Q: The target is a DUF1871 domain-containing protein from Paenibacillus: MDKNLNEIKEIINEWNPIKIEPLLDDEYTVEVQLINDYLQKHEDITFSDLGEKINDIFDNKFKGYFIKTEESFYIAKKILKTK
The starting antibody Fv, numbered sequentially along each chain, is: VH: QVQLQESGPGLVKPSETLSLTCTVSGGSINTGRYIWGWIRQPPGKGLEWIGSIFLREIINYNPSLKSRVTISVDTSKNQFSLKMNSMTAADTAVYYCARGILDDPSSTTPKFTEYIDYWGQGTLVTVSS VL: QSALTQPPSVSGAPGQRVAISCTGSSANIGAGYEVHWYQQLPRTAPKLLIYGANKRSSGVPDRFSGSQSGTSASLVITGLQPEDEADYFCQSRDDSGARVVFGTGTKVTVL

This is the structural model for those sequences.
């Protein structure tokens, strides 16, 4: 696994925004891959842009079970620090 | 093995409220892995999703029914319930409780759709005039 | 009216192939939402048959297969058996906020 991809996975799994329990290690693999792909295409991304993208990724899959919040911007800051 | 059993009145008068309970055995409803839902089927007709509940608090309703439906959970009894107000003859149906999969990590699509892996046996509710 | 349309009935002799279409729109199947299939034997509850477009539920024989493309999905039964006589429903998700939408249902008759 790509080191950056694994770091994103660990951050997203710790966050667990859907609150799935027990959480499987590969639970958010699709979401993590989409986040990583977005980062690869956008070198100068801000935490605001990444946070909005994270909200959109989770809302797209889990609409009705996920509520867009400011938490995703905090998560985006964590992810960008690992770059 | 998980089993679901509906209970409640088989006969409801027009304009009254239907109240049904689903008792879950062979597993806990308080796990955070599953959604718990209600589906109905008018005699000789198709299936209609009513709504589903996740983690006792997060509820999604069929938009066409949302104004008259409430779903709730009693974790101490391992049960979840349906209330439907203002019943009419059009609401005569077999009512099923169901367990669904909200997320399947083996799926590779961002367009996942929950699916129902266990159904109750169903209970006929007749709305009589 | 359901957003997912199925033929009301299909029939075949034992050993034949039947196919059941599930026709949606750009707001559901065409948006990429996965399609699932349920079998309902006479006077019983439905049971999961196919999930994730093409995955068979536990205990489902491999003569049942599913596929999905564009705005439609298909359930195929090969080697049709008398016990396959049942109602079949597709299910997907719709952008209208309906996370669960069922097709209109198809009765399979074994001749």
């Amino acid at each position: 696994m790509d080191k950056n991809l694994n770091e994103i996975k660990e951050i997203i799994n710790e966050w667990n925004p859907i609150k799935i329990e027990p959480l499987l290690d590969d639970e958010y693999t699709v979401e993590v891959q989409l986040i990583n792909d977005y980062l690869q295409k956008h070198e100068d991304i801000t935490f605001s842009d990444l946070g909005e993208k994270i909200n959109d990724i989770f809302d797209n899959k889990f609409k009705g079970y996920f509520i867009k919040t400011e938490e995703s911007f905090y998560i985006a800051k964590k992810i960008l620090k690992t770059k | 093995q998980v089993q679901l059993q509906e209970s409640g009145p088989g006969l409801v008068k027009p304009s009254e409220t239907l109240s049904l309970t689903c008792t879950v055995s062979g597993g806990s409803i308080n796990t955070g892995r599953y959604i718990w839902g209600w589906i109905r089927q008018p005699p000789g007709k198709g299936l209609e999703w009513i709504g589903s509940i996740f983690l006792r608090e997060i509820i999604n309703y069929n938009p066409s029914l949302k104004s008259r439906v409430t779903i709730s959970v009693d974790t101490s009894k391992n049960q979840f319930s349906l209330k439907m107000n203002s019943m009419t003859a059009a609401d005569t149906a077999v009512y099923y409780c169901a367990r669904g999969i909200l997320d399947d990590p083996s799926s590779t699509t961002p367009k996942f759709t929950e699916y129902i892996d266990y159904w109750g046996q169903g209970t006929l509710v007749t709305v009589s005039s | 009216q359901s957003a997912l349309t199925q033929p009301p009935s299909v029939s075949g002799a034992p050993g034949q192939r039947v196919a059941i279409s599930c026709t949606g729109s750009s707001a559901n199947i065409g948006a990429g939402y996965e399609v699932h299939w349920y079998q309902q034997l006479p006077r019983t509850a439905p049971k999961l048959l196919i999930y994730g477009a093409n995955k068979r539920s536990s205990g489902v024989p491999d003569r049942f297969s599913g596929s999905q493309s564009g705005t439609s999905a298909s359930l195929v039964i090969t080697g049709l058996q008398p016990e396959d006589e049942a109602d079949y429903f597709c299910q997907s998700r719709d952008d209208s906020g309906a996370r669960v939408v069922f097709g209109t249902g198809t009765k399979v008759t074994v001749l």

A: Every structure and effect described here comes from computational prediction, not measurement.

Q: Is predicted binding enhanced by replacing VH Ser107 with Trp and VH Lys111 with Leu?

A: No, greatly diminished. These CDR-H3 residues originally graze target Val30 and Asn60, respectively. The mutant cannot be placed reliably, so it is unclear whether added bulk or lost charge matters. The starting antibody remains the working design.

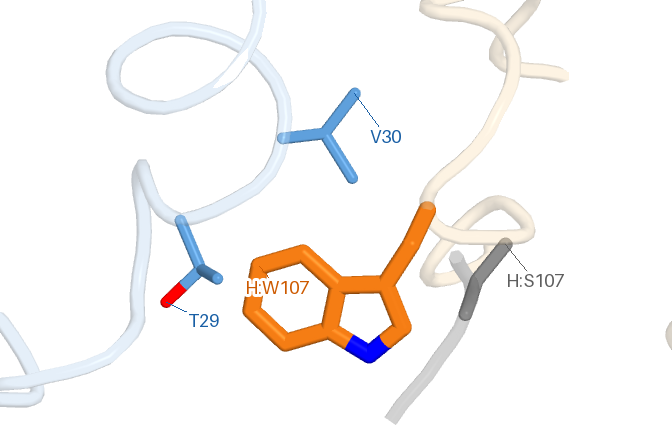
VH Ser107 to Trp, overlaid on the earlier pose near target Thr29 and Val30, with the old side chain gray, the new orange and target residues blue. These views use one predicted model apiece and draw its polar contacts as dashes; some don't hold up in repeat predictions, and the text doesn't count them.

Q: In the model, do VH Phe112 to Ala and VL Arg99 to Tyr tighten or loosen the complex?

A: They tighten it, and both enter the working design. In CDR-H3, Phe112 rests against target Lys61; Ala adds a backbone hydrogen bond to it and contact with target Phe62, perhaps because a small side chain lets the loop approach. In CDR-L3, Tyr99 lies against target Gly64, giving up arginine's contact with target Tyr65 and bonds to the Lys61 and Lys63 backbones. VH Glu114 also gains a hydrogen bond to Tyr65. Neither replacement can be credited alone.

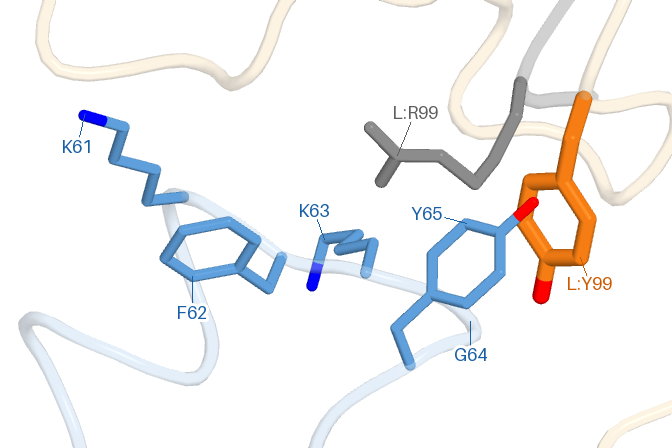
VL Arg99 to Tyr beside target Lys61 through Tyr65.

Q: What do VH Phe54 to Leu and VH Pro110 to Ala do to predicted binding strength?

A: They weaken it and are dropped. In CDR-H2, Phe54 spans target Ile18 and Tyr65, whereas Leu reaches only Tyr65. Position 110 keeps its backbone hydrogen bond to target Asn60. Lost hydrophobic contact is a plausible cause, though a floppier CDR-H3 could contribute.

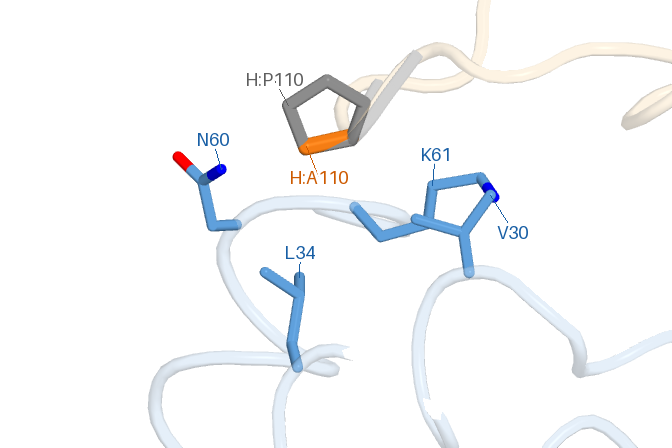
VH Pro110 to Ala near target Val30, Leu34, Asn60 and Lys61.

Q: Is modelled binding enhanced by VH Arg33 to Gln with VH Ala112 to Pro?

A: No, sharply diminished, with no dependable pose, so the working design stands. Arg33 in CDR-H1 lies along the target's Ile20 to Leu24 loop and forms a salt bridge with its Glu27, which neutral Gln cannot do. Proline lacks an amide hydrogen and may disrupt Ala112's backbone bond to target Lys61. Either could be responsible.

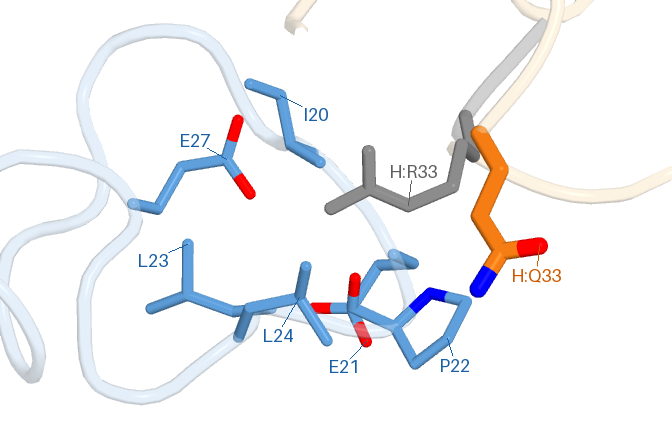
VH Arg33 to Gln, overlaid on the earlier pose near target Ile20 through Leu24 and Glu27.

Q: Do VH Asn60 to Glu and VH Leu102 to Arg tighten or loosen the predicted complex?

A: They loosen it greatly and are discarded. VH Asn60, in CDR-H2, skims target Gly64 and Tyr65, while Leu102, in CDR-H3, nestles against target Phe62 and Tyr65. No clear pose emerges, but placing charges against this aromatic patch is probably costly.

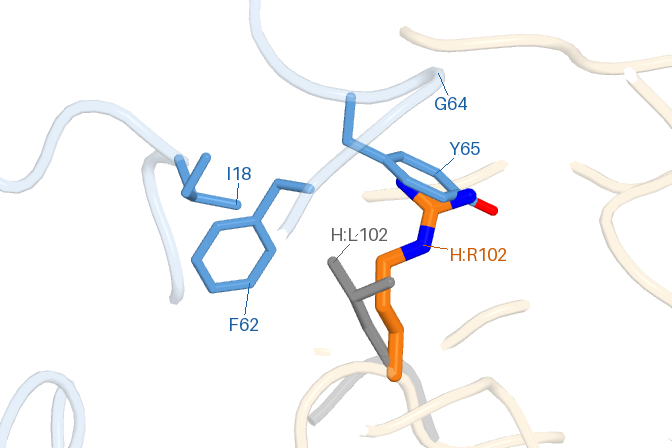
VH Leu102 to Arg, overlaid on the earlier pose near target Ile18, Phe62, Gly64 and Tyr65.

Q: What is the predicted effect of VH Asn60 to Pro with VH Ser107 to Asp?

A: A much weaker complex, so neither is kept. Pro60 sits more firmly against target Tyr65, and Asp107 trades a slight touch on target Val30 for a salt bridge with Lys61. However, VH Ala112 loses its backbone bond to that lysine, suggesting that the new contacts come at the expense of loop fit.

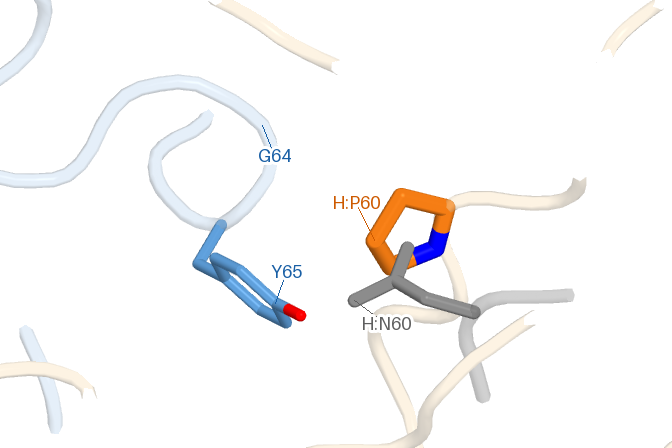
VH Asn60 to Pro beside target Gly64 and Tyr65.

Q: Is binding expected to improve with VH Asn60 to Ser and VL Arg93 to Asn?

A: No, it falls steeply, and the working design stays. Arg93 in CDR-L3 hydrogen-bonds to the backbone of target Lys63, which Asn may be too short to reach. Ser likewise shortens the residue beside target Gly64 and Tyr65. Without a trustworthy pose, these explanations are tentative.

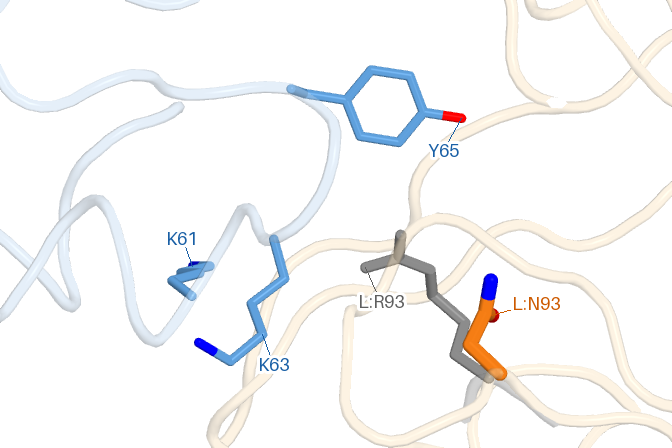
VL Arg93 to Asn, overlaid on the earlier pose near target Lys61, Lys63 and Tyr65.

Q: In the model, do VH Asn60 to Arg and VH Lys111 to Asp tighten or loosen the complex?

A: They loosen it severely, leaving its arrangement uncertain, and are set aside. In the working design, Lys111 hydrogen-bonds to the target's Asn60; Asp shortens it and reverses its charge. Arg may crowd target Gly64 and Tyr65. Every mutant so far at VH Asn60 fares badly, though always with a second replacement.

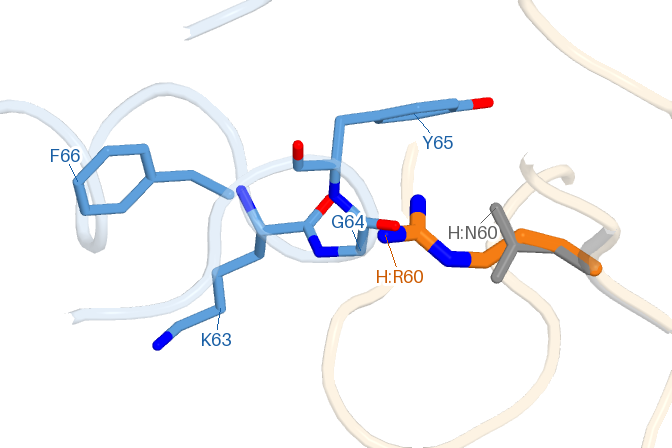
VH Asn60 to Arg, overlaid on the earlier pose near target Lys63 through Phe66.

Q: What do VH Thr31 to Phe and VL Tyr99 to Gly do to the modelled complex's strength?

A: Nothing notable, and neither is adopted. Phe31 in CDR-H1 only brushes target Glu21, as Thr does. Gly99 loses tyrosine's contact with target Gly64, which suggests that this ring is dispensable.

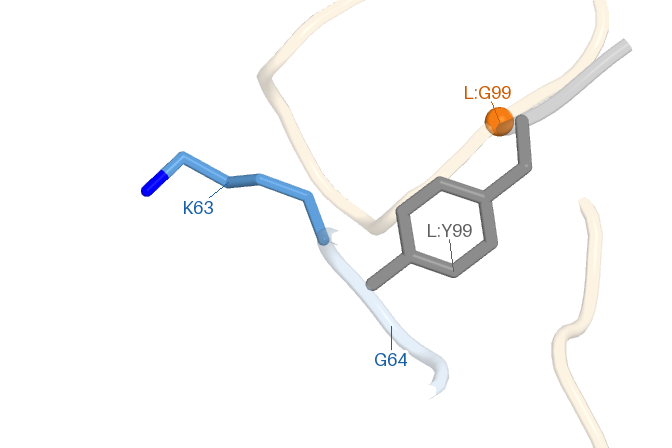
VL Tyr99 to Gly near target Lys63 and Gly64.

Q: Is predicted binding enhanced by VH Pro105 to Lys with VL Ala53 to Ser?

A: Yes, enhanced, and both join the working design. Pro105 in CDR-H3 lies against target Asp26 and Glu27. Lys keeps those contacts, reaches target Leu24, and forms a salt bridge with Asp26 and a hydrogen bond to its backbone. Neighbouring VH Asp104 gains a backbone bond to target Lys61, while VH Gly32 loses one to target Glu21. Position 53 in CDR-L2 makes no lasting contact either way, so a positive charge meeting an acidic patch is the likelier, though unproven, explanation.

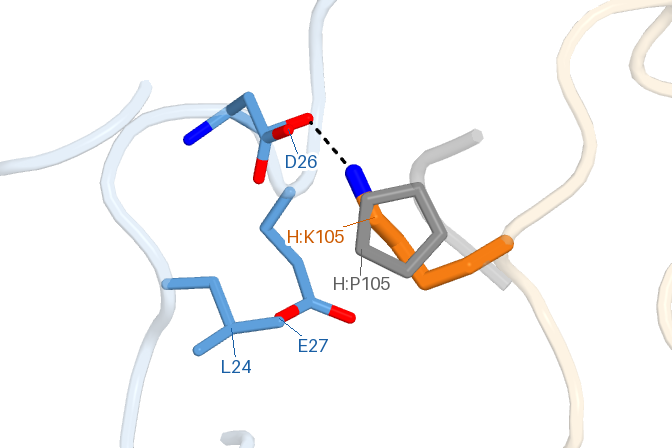
VH Pro105 to Lys beside target Leu24, Asp26 and Glu27.

Q: Do VH Phe54 to Tyr and VL Arg93 to Lys tighten or loosen the computed complex?

A: They tighten it, and both are carried forward. Tyr54 keeps the ring against target Ile18 and Tyr65 and adds a hydrogen bond to the Ile18 backbone, presumably through its hydroxyl. Lys93 gives up arginine's bond to the target Lys63 backbone, only skirting Lys63 and Tyr65. VH Lys111 gains hydrogen bonds to target Asn60, while VH Leu102 loses contact with target Phe62. The hydroxyl is an appealing explanation, but its effect is not isolated.

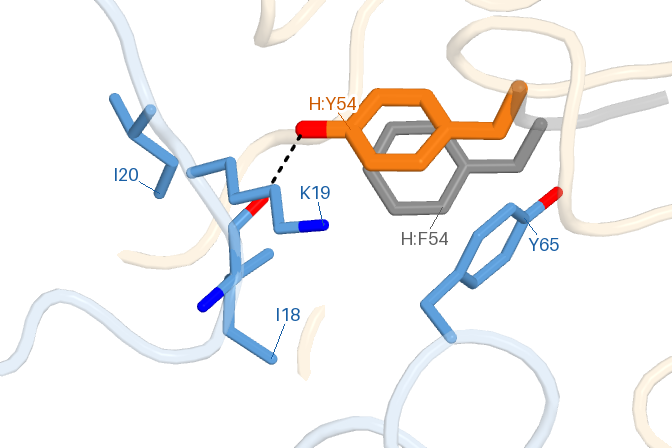
VH Phe54 to Tyr beside target Ile18, Lys19, Ile20 and Tyr65.

Q: What do VH Thr31 to Ser and VH Lys111 to His do to predicted strength?

A: They weaken it greatly and are not retained. Ser31 still grazes target Glu21. His111 keeps the hydrogen bond to the target Asn60 backbone but loses lysine's other contacts there, along with its proximity to the like-charged target Lys63. VH Asp104 loses its backbone bond to target Lys61 and nears acidic target Glu31, hinting that CDR-H3 shifts.

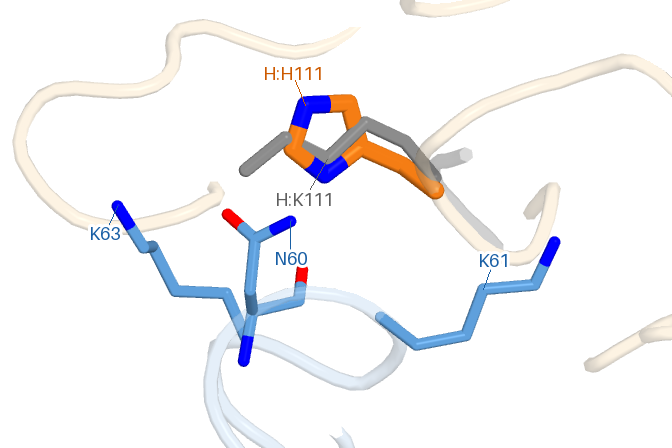
VH Lys111 to His near target Asn60, Lys61 and Lys63.

Q: Is modelled binding enhanced by VH Ile59 to Thr with VH Lys111 to His?

A: No, essentially unaltered, so the working design stands. Position 59 in CDR-H2 stays clear of the target, and His111 again keeps only the bond to the target Asn60 backbone. Histidine is thus tolerable here, so the previous drop may involve Ser31 or that particular pairing, although position 31's contacts do not explain it.

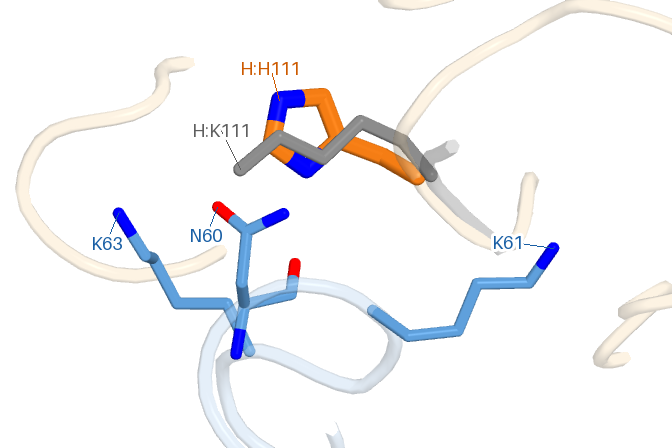
VH Lys111 to His, in the Thr59 mutant, near target Asn60, Lys61 and Lys63.

Q: In the model, do VH Ser52 to Gly and VL Lys93 to Ser tighten or loosen the complex?

A: They loosen it drastically, leaving no credible pose, and are dropped. Ser52 in CDR-H2 lightly meets target Tyr65, as Lys93 does target Lys63 and Tyr65. Such slight contacts hardly explain the loss; glycine may destabilize its loop, or position 93 may need a long, basic side chain.

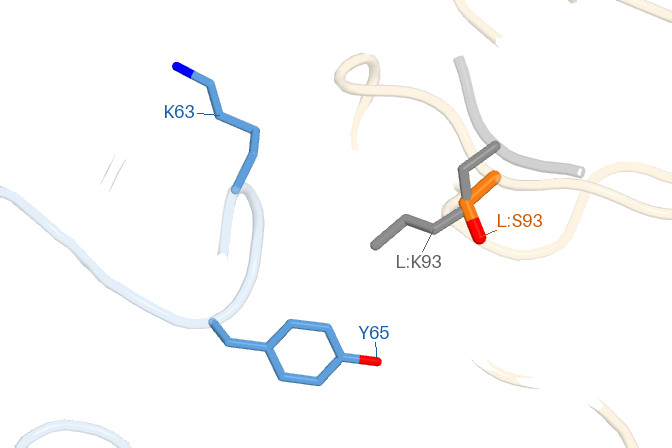
VL Lys93 to Ser, with target Lys63 and Tyr65.

Q: What do VH Thr109 to Ser and VH Lys111 to His do to predicted strength?

A: Nothing notable, and neither is kept. Position 109 in CDR-H3 has no stable contact either way, and His111 retains only the bond to the target Asn60 backbone. VL Asp95 gains a salt bridge with target Lys63 and VL Lys93 a hydrogen bond to target Tyr65, perhaps offsetting losses such as VH Ala112's packing against target Lys61.

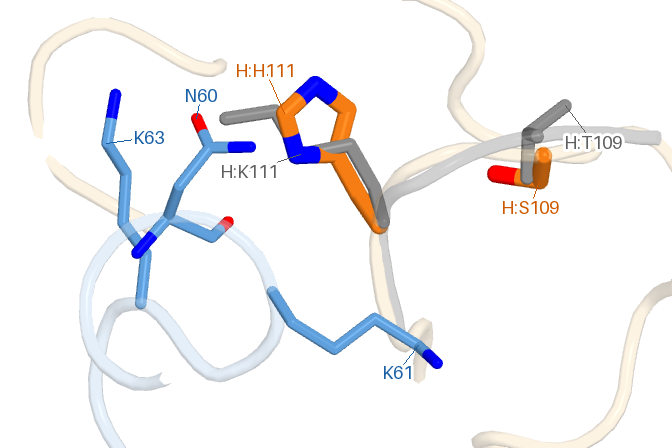
VH Lys111 to His and VH Thr109 to Ser near target Asn60, Lys61 and Lys63.

Q: Which design is best overall?

A: The one carrying VH Tyr54, Lys105 and Ala112 with VL Ser53, Lys93 and Tyr99. It is predicted to bind far better than the start, with moderate confidence in the interface. Its sequence is: VH: QVQLQESGPGLVKPSETLSLTCTVSGGSINTGRYIWGWIRQPPGKGLEWIGSIYLREIINYNPSLKSRVTISVDTSKNQFSLKMNSMTAADTAVYYCARGILDDKSSTTPKATEYIDYWGQGTLVTVSS VL: QSALTQPPSVSGAPGQRVAISCTGSSANIGAGYEVHWYQQLPRTAPKLLIYGSNKRSSGVPDRFSGSQSGTSASLVITGLQPEDEADYFCQSKDDSGAYVVFGTGTKVTVL

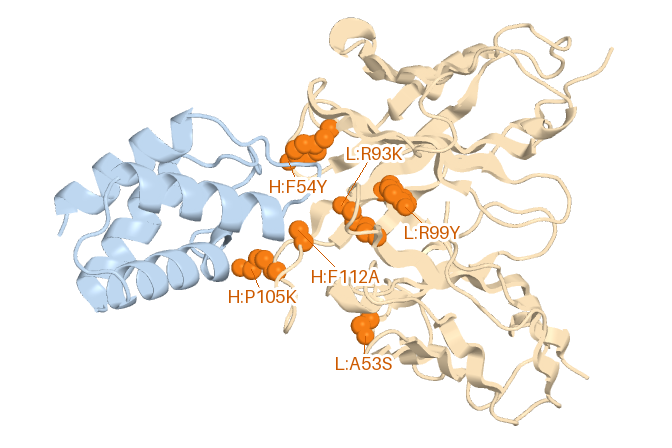
The whole final complex, with the target pale blue, the antibody pale orange and side chains differing from the start as orange spheres.

Q: What does this target want from a binder?

A: The predictions favor hydrophobic cover for target Tyr65, from VH Ile35, Tyr54, Ile58 and Leu102, with an aromatic at VH 54 that also reaches target Ile18. They favor complementary charges: VH Arg33 and Lys105 against target Glu27 and Asp26, and VH Glu57 against target Lys19. Along the target's Asn60 to Gly64 stretch, they favor hydrogen bonds to the backbone, from a small residue at VH 112, Lys or possibly His at VH 111, and Asn at VH 60. VL 93 seems to suit Lys or Arg.

Since the replacements come in pairs, the cautions are provisional: avoid charge at VH 102, proline at VH 112, short side chains at VL 93, and replacing VH Arg33 or Asn60.